# Mutating a minibinder against a bacterial DUF4926 protein

A leucine that follows two consecutive glutamates marks the site studied here, a patch of strands and a loop on a bacterial DUF4926 domain-containing protein. The binder is a helical minibinder of 91 residues. Nothing here is measured: structures are predicted, and each outcome reflects how a model judges the variant's interface.

Target sequence: MKSRYKLLDVVALEKDFPNDGLLKGQVGTIVEELSSNEFIVEFCDNEGKTYSLKVVKSNQIIPLYFYPQTINPDSKHPSV

Starting binder: QKNSFFDFDKLSFKSKVRLLYRRLEILSIIIKYVLKNNKPKPEQKKILEKLLKKIDFMKKYIDNVSEKELEFLEKEYEEIREITKEIMKSN

Predicted complex (target, then binder):
Amino acid sequence: MKSRYKLLDVVALEKDFPNDGLLKGQVGTIVEELSSNEFIVEFCDNEGKTYSLKVVKSNQIIPLYFYPQTINPDSKHPSV
Amino acid sequence: QKNSFFDFDKLSFKSKVRLLYRRLEILSIIIKYVLKNNKPKPEQKKILEKLLKKIDFMKKYIDNVSEKELEFLEKEYEEIREITKEIMKSN
């Protein structure tokens, strides 16, 4: 089965991880795929320094999409 | 000085150091994940444990490296990463 997420995807947490100081809604970037269902997400502080590297499952994150500044002169829709 | 960039030829030295440190942290997490979840064979487990110790040493050393030493550590990182990926694929 193909992974739902890939390297450099921007995601948000769907749940809190209090022991890691992470809250639902925090935004991070996928920096490694461990399996089709598990990923390392990097969360940075306000200075861009790594605050946390967390192993998460696909159901613990949601994708974030940026329109339009990064996507498209030529395409109205990112790939599905 | 140019206000557009420089552009880089490359990242600054400090940025390269910071990037390599981050990559080493990620690789350590990957190796620990493999050790716990992928049931590597005994010889692979010994390799991965040795690689973790090597990563720990590299992380301690990196704050005091010259540019030539940084290039050496980047090559060591790539070698460790390749070995880890091969073990992951074999399981």

Initially the binder engages through helix 1. Its Ile26, Ile29 and Ile30 lie against the target's Val31, Glu32, Leu34, Ile40 and Leu53, flanked by binder Arg22 at target Glu42 and binder Tyr33 at target Leu34 and Glu38. Binder Arg18 hydrogen-bonds to the backbone of target Gly48.

Each round mutates the best binder so far, called the reference, and is compared with it. All mutations are in the binder.

## Round 1: p.Arg22Tyr, p.Glu25Met, p.Ile26Met

With p.Arg22Tyr, p.Glu25Met and p.Ile26Met, predicted binding is reduced, and the starting design remains the reference. In that design, Arg22 forms a salt bridge with target Glu42, Glu25 grazes target Leu53, and Ile26 rests on target Val31 and Leu53. The variant cannot be placed reliably. Losing the charge pair or the branched isoleucine could be responsible, but the effects are not separated.

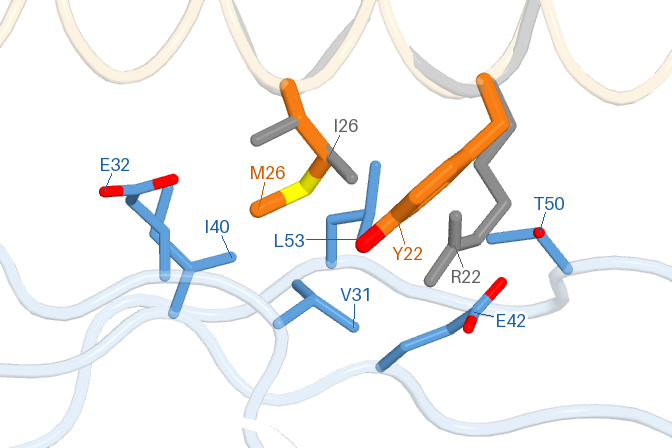
p.Arg22Tyr and p.Ile26Met overlaid on the earlier pose near target Val31, Glu42 and Leu53, with old side chains gray, new ones orange and target residues blue. In every panel, a dashed line is a polar contact in that particular model; only those that persist from model to model count as bonds in the text.

## Round 2: p.Leu27Val

After p.Leu27Val, the modelled interface improves greatly, and this variant becomes the reference. Neither side chain keeps up contact with the target, so the contacts offer no explanation. Position 27 adjoins Ile26 in helix 1, and a smaller residue may alter how that helix settles within the binder.

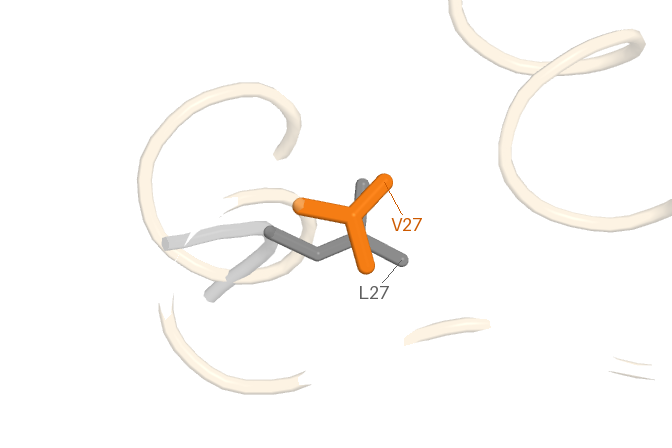
p.Leu27Val, with no target residue near enough to draw.

## Round 3: p.Tyr33Thr

The p.Tyr33Thr variant is much less likely to bind, by the model, and is dropped. Tyrosine lays its ring against target Leu34 and Glu38 and hydrogen-bonds to the latter. With threonine, no dependable pose emerges. It retains a hydroxyl but probably lacks the reach and surface for either role.

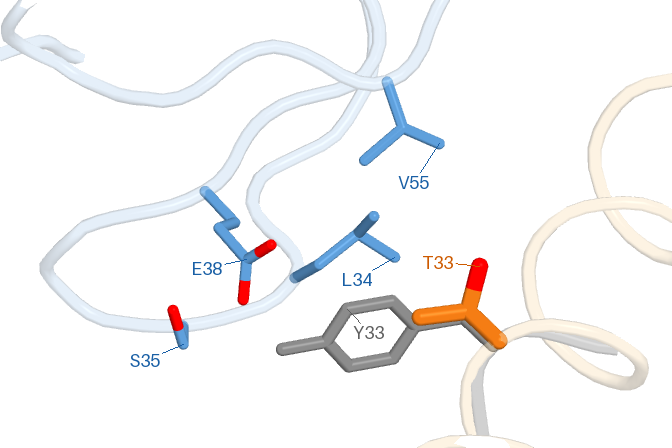
p.Tyr33Thr overlaid on the earlier pose beside target Leu34, Ser35 and Glu38.

## Round 4: p.Tyr33Trp

With p.Tyr33Trp, predicted binding is sharply reduced, so tyrosine stays. Tryptophan offers a ring and a hydrogen-bond donor, the features tyrosine uses at target Leu34 and Glu38, yet the model is unsure where this variant sits. The bulkier indole may be hard to accommodate in this version of the binder.

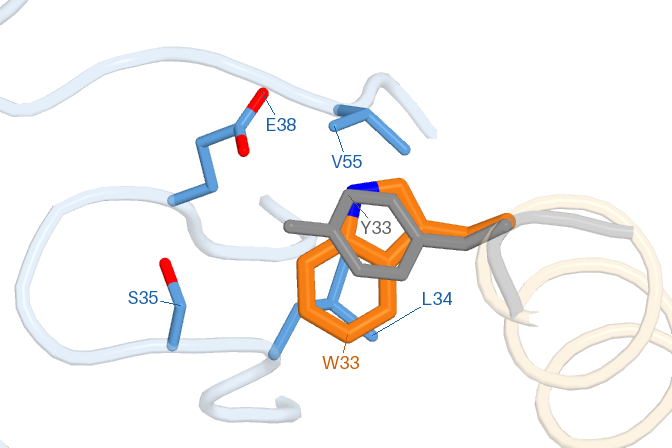
p.Tyr33Trp overlaid on the earlier pose near target Leu34, Glu38 and Val55.

## Round 5: p.Pro40Ile, p.Tyr77Ala, p.Glu82Asp

Combining p.Pro40Ile, p.Tyr77Ala and p.Glu82Asp improves the modelled interface, and all three carry forward. Position 40 is in a loop and the others are in helix 3; none engages the target persistently, before or after. However, binder Lys85 gains a hydrogen bond to the backbone of target Glu33. A small shift of helix 3 could account for this, though no single mutation can be credited.

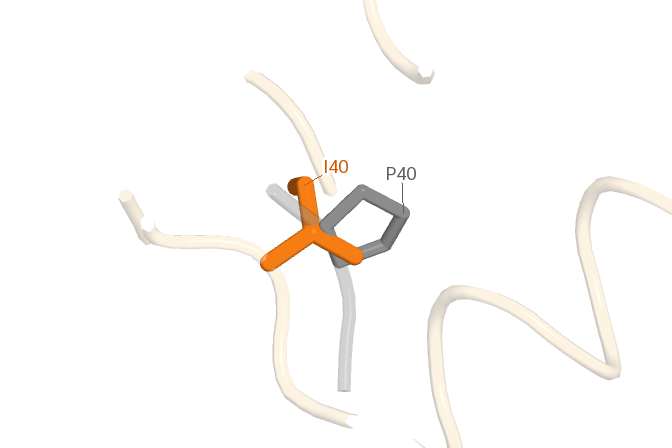
p.Pro40Ile, with no target residue in drawing range.

## Round 6: p.Tyr33Phe

On introducing p.Tyr33Phe, the modelled interface deteriorates markedly, and the reference stands. Phenylalanine still lies against target Leu34 and Glu38, but without a hydroxyl it cannot hydrogen-bond to the glutamate. Since the hydroxyl is the only chemical difference, this suggests that ring packing alone is insufficient here.

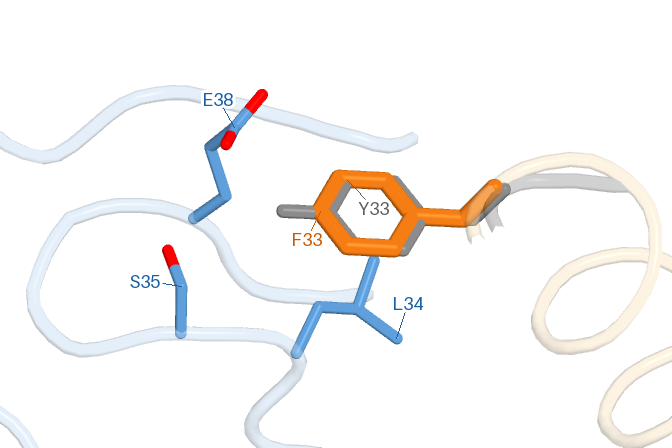
p.Tyr33Phe beside target Leu34, Ser35 and Glu38.

## Round 7: p.Tyr33Arg

p.Tyr33Arg leaves the binder far less likely to bind, by the model, and is not retained. Arginine forms a salt bridge with target Glu38 but gives up the ring's packing against it and Leu34. Binder Arg18 also loses the contact it makes in the reference with target Lys49. Together with the phenylalanine result, this implies that position 33 needs both a broad packing surface and a donor.

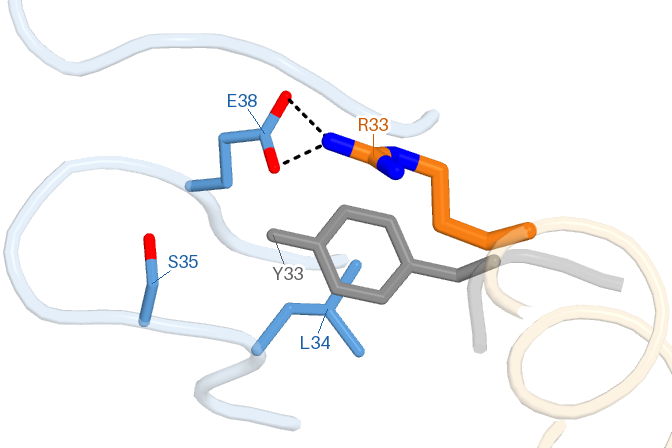
p.Tyr33Arg beside target Leu34, Ser35 and Glu38.

## Round 8: p.Ser4Ala, p.Arg22His, p.Ile30Phe

For p.Ser4Ala, p.Arg22His and p.Ile30Phe together, predicted binding is strongly reduced, and the set is discarded. Ser4 is a loop residue outside the interface, whereas Arg22 pairs with target Glu42 and Ile30 sits against target Glu32 and Leu34. The variant's placement is uncertain. Histidine, shorter and mostly uncharged, probably cannot sustain the salt bridge, and phenylalanine may crowd the isoleucine's space.

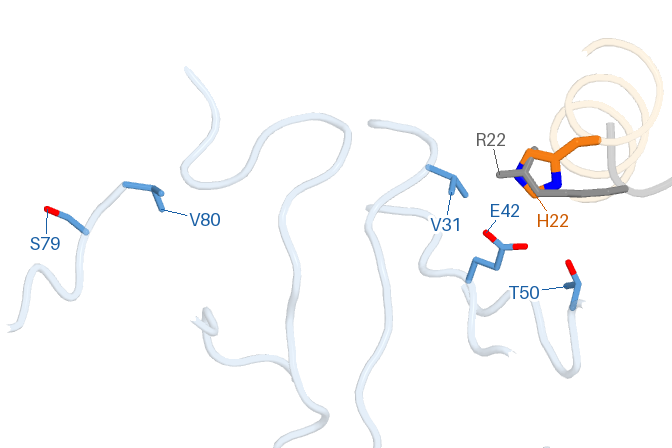
p.Arg22His near target Val31, Glu42 and Thr50.

## Round 9: p.Phe5Ala, p.Phe6Tyr, p.Ile30Met, p.Arg81Tyr

The combination of p.Phe5Ala, p.Phe6Tyr, p.Ile30Met and p.Arg81Tyr leaves predicted binding essentially unchanged, and the reference is kept. Loop positions 5 and 6 stay out of the interface. Met30 covers target Glu32 and Leu34 as isoleucine does, suggesting that a flexible aliphatic chain is acceptable. In helix 3, Tyr81 trades arginine's salt bridge with target Glu32 for a hydrogen bond and packing against it, while binder Lys85 loses its backbone bond. Gains and losses may cancel.

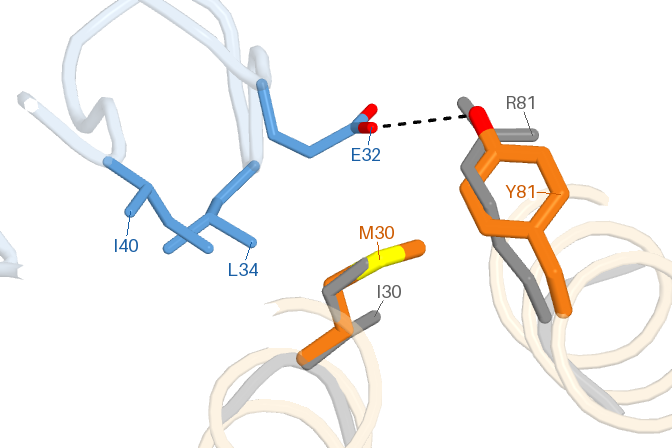
p.Ile30Met and p.Arg81Tyr near target Glu32, Leu34 and Ile40.

## Round 10: p.Phe6Leu, p.Arg18Glu, p.Ile30Asn, p.Tyr33Trp

With p.Phe6Leu, p.Arg18Glu, p.Ile30Asn and p.Tyr33Trp, the modelled interface deteriorates severely, and none is kept. No trustworthy pose is found. Phe6 has no lasting target contact to lose, but the other mutations replace residues that meet target Lys49, Glu32, Leu34 and Glu38. Polar asparagine is a plausible mismatch for target Leu34, although tryptophan alone also disrupts the pose in round 4.

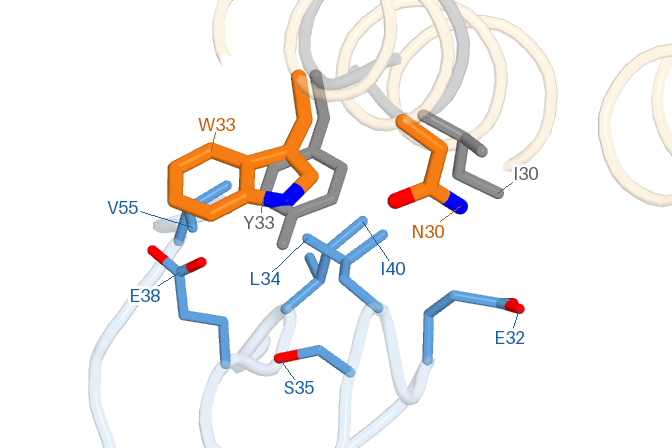
p.Tyr33Trp and p.Ile30Asn overlaid on the earlier pose near target Glu32, Leu34 and Glu38.

## Round 11: p.Arg18Asp, p.Tyr33Trp, p.Glu74Gln, p.Arg81Tyr

The variant carrying p.Arg18Asp, p.Tyr33Trp, p.Glu74Gln and p.Arg81Tyr is more likely to bind, by the model, and becomes the reference. Trp33 preserves tyrosine's packing on target Leu34 and Glu38 and the hydrogen bond to Glu38, and also reaches target Ser35. Tyr81 replaces the salt bridge to target Glu32 with packing and a hydrogen bond. Asp18 only brushes target Lys49, where arginine packs against it, and Gln74 stays clear of the target. Elsewhere in the binder, Lys14 approaches the like-charged target Lys49, and Lys85 loses its bond to the backbone of target Glu33.

Given rounds 4 and 10, tryptophan's fit apparently depends on the surrounding sequence. The gain belongs to the combination.

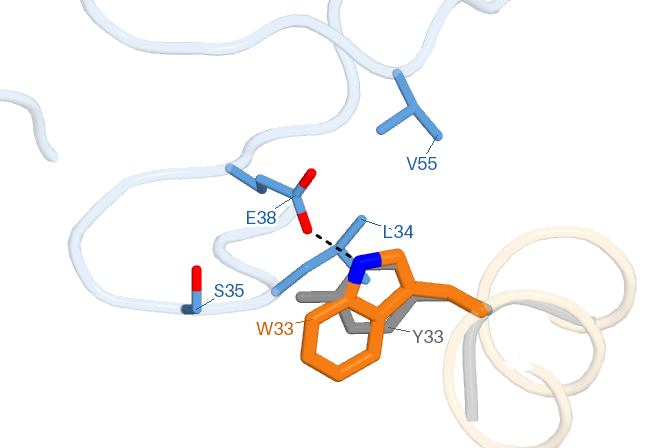
p.Tyr33Trp beside target Leu34, Ser35, Glu38 and Val55.

## Round 12: p.Lys2Ala, p.Asp9Lys, p.Lys54Arg

Predicted binding with p.Lys2Ala, p.Asp9Lys and p.Lys54Arg is about the same, so the reference holds. Positions 2 and 9 are in a loop and position 54 is in helix 2. None contacts the target consistently in either form, which probably explains why the altered charges matter little.

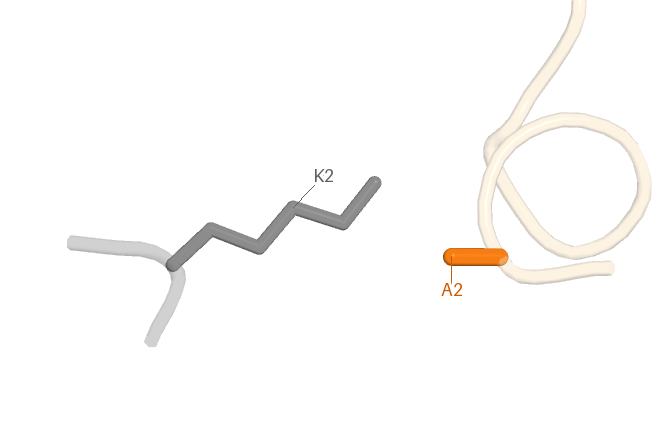
p.Lys2Ala, with the old binder overlaid on the new pose and no target residue near enough to draw.

## Round 13: p.Lys14Glu, p.Arg22Thr, p.Ile29Leu, p.Lys85Tyr

Together, p.Lys14Glu, p.Arg22Thr, p.Ile29Leu and p.Lys85Tyr reduce predicted binding and are set aside. Glu14 removes the like-charge pairing with target Lys49, and Leu29 adds target Val55 to isoleucine's partners, Ile40 and Leu53. However, Thr22 abandons target Glu42 to pack against and hydrogen-bond to target Thr50. Lys85 forms a salt bridge with target Glu32 in this reference, whereas Tyr85 makes no lasting contact. The lost salt bridges plausibly outweigh the gains.

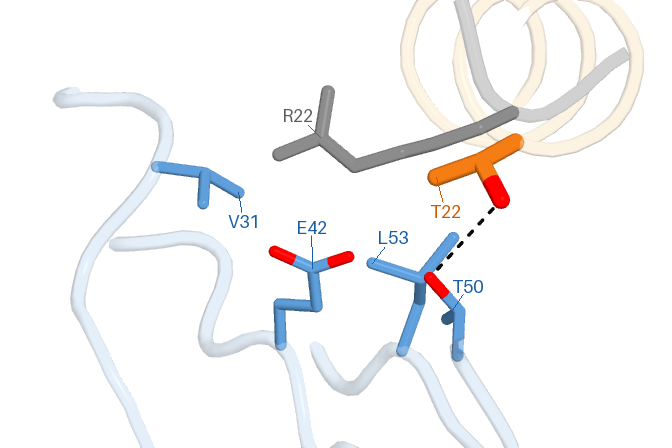
p.Arg22Thr near target Val31, Glu42, Thr50 and Leu53.

## Round 14: p.Lys85Tyr

With p.Lys85Tyr alone, the modelled interface deteriorates substantially, and lysine is retained. Here tyrosine hydrogen-bonds to target Glu32 in place of the salt bridge, and binder Lys14 is no longer close to target Lys49. A neutral donor seems a poor substitute for positive charge at this acidic edge. The drop exceeds that in round 13, so the other mutations there may partly compensate.

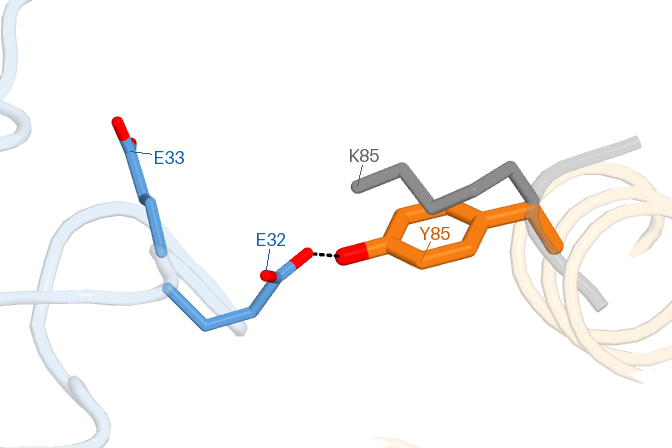
p.Lys85Tyr beside target Glu32 and Glu33.

## Round 15: p.Ile26Ala, p.Ile29Thr, p.Ile30Asp

A binder with p.Ile26Ala, p.Ile29Thr and p.Ile30Asp is much less likely to bind, by the model, and is rejected. The isoleucines cover target Val31, Leu34, Ile40 and Leu53, and without them the pose is unresolved. Alanine and threonine offer less nonpolar surface, while aspartate would put a negative charge beside target Glu32. Any or all of these may contribute.

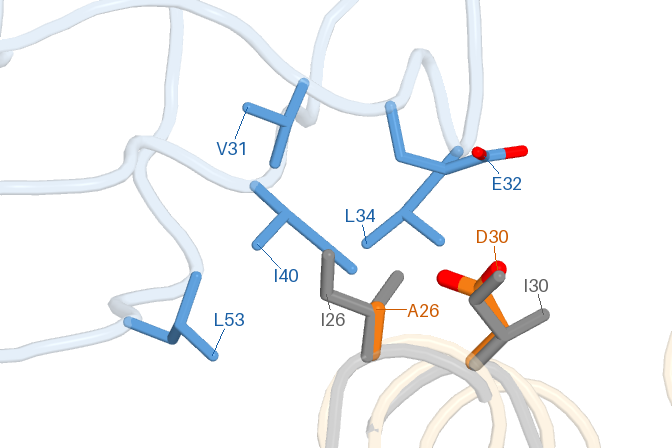
p.Ile26Ala and p.Ile30Asp overlaid on the earlier pose near target Val31, Glu32, Leu34 and Leu53.

## Round 16: p.Phe5Met, p.Lys60Glu, p.Val65Ala

Under p.Phe5Met, p.Lys60Glu and p.Val65Ala, the modelled interface neither improves nor deteriorates appreciably, and the reference continues. Loop positions 5 and 65 and helix 2 position 60 remain outside the interface, so even the charge reversal appears to be tolerated.

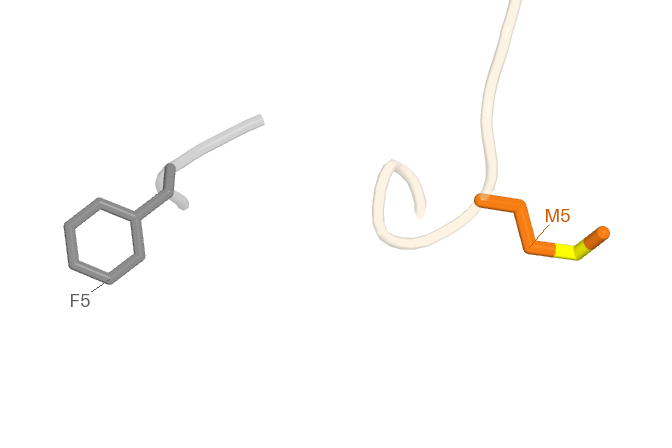
p.Phe5Met, with the old binder overlaid on the new pose and no target residue in drawing range.

## Round 17: p.Ser15Arg, p.Val65Ala, p.Glu79Lys

Introducing p.Ser15Arg, p.Val65Ala and p.Glu79Lys leaves predicted binding effectively level, and they are not adopted. Unlike serine, Arg15 in helix 1 just reaches target Gly48, probably too lightly to matter. Positions 65 and 79 have no regular target partner. Binder Lys14 loses its proximity to target Lys49, without evident benefit.

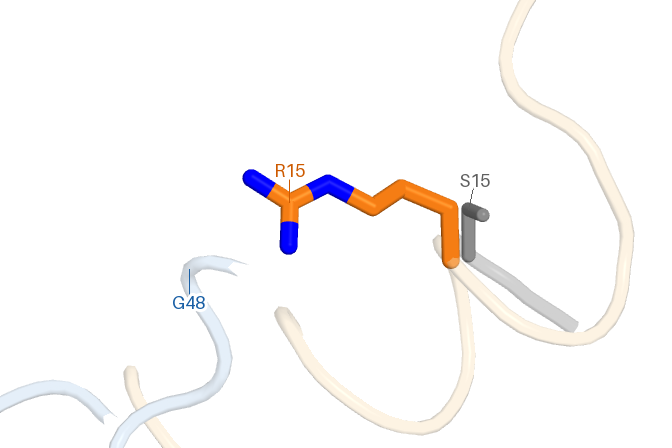
p.Ser15Arg near target Gly48.

## Round 18: p.Lys32Glu

After p.Lys32Glu, the binder is about as likely to bind as before, by the model, and the reference is unchanged. Although binder position 32 adjoins Trp33 in helix 1, neither lysine nor glutamate there holds a target contact. The pairing of binder Lys14 with target Lys49 again disappears, suggesting that this repulsion costs little.

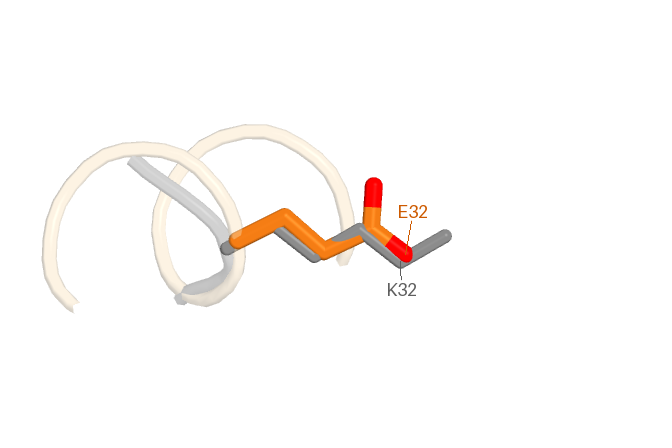
p.Lys32Glu, with no target residue near enough to draw.

## The resulting design

The best design overall is that of round 11. It carries p.Arg18Asp, p.Leu27Val, p.Tyr33Trp, p.Pro40Ile, p.Glu74Gln, p.Tyr77Ala, p.Arg81Tyr and p.Glu82Asp. Its predicted binding is greatly improved over the start, and its interface is modelled with confidence.

Final binder: QKNSFFDFDKLSFKSKVDLLYRRLEIVSIIIKWVLKNNKIKPEQKKILEKLLKKIDFMKKYIDNVSEKELEFLQKEAEEIYDITKEIMKSN

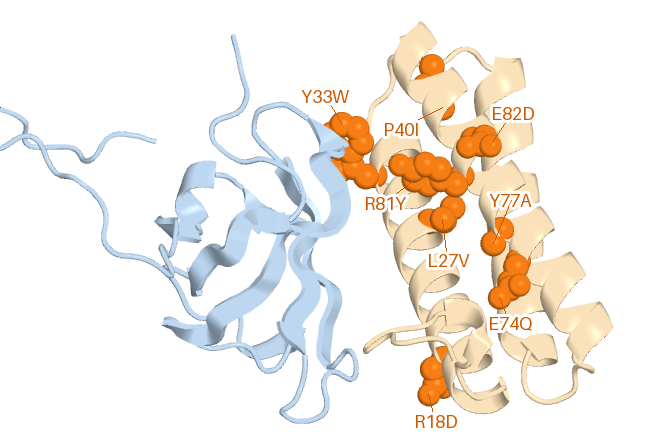
The whole final complex, with the target pale blue, the binder pale orange and side chains that differ from the start as orange spheres.

## What this target wants from a binder

The predictions favor an aliphatic center with polar partners for the surrounding glutamates. Binder isoleucines at 26, 29 and 30 cover target Val31, Leu34, Ile40 and Leu53, and methionine at 30 appears tolerable. Binder position 33 does best with an aromatic hydrogen-bond donor that spans target Leu34 and Glu38: tyrosine, or tryptophan in a compatible sequence.

Positive charge is favored at binder position 85, facing target Glu32, which either arginine or tyrosine at 81 can also engage. Arg22 opposite target Glu42 looks worth keeping, although it is only ever replaced alongside other mutations. Val27 is strongly favored despite lying outside the contact surface.

The predictions argue against small or polar residues in the aliphatic center, against giving up either the ring or the donor at 33, and against sacrificing the flanking salt bridges at 22 and 85.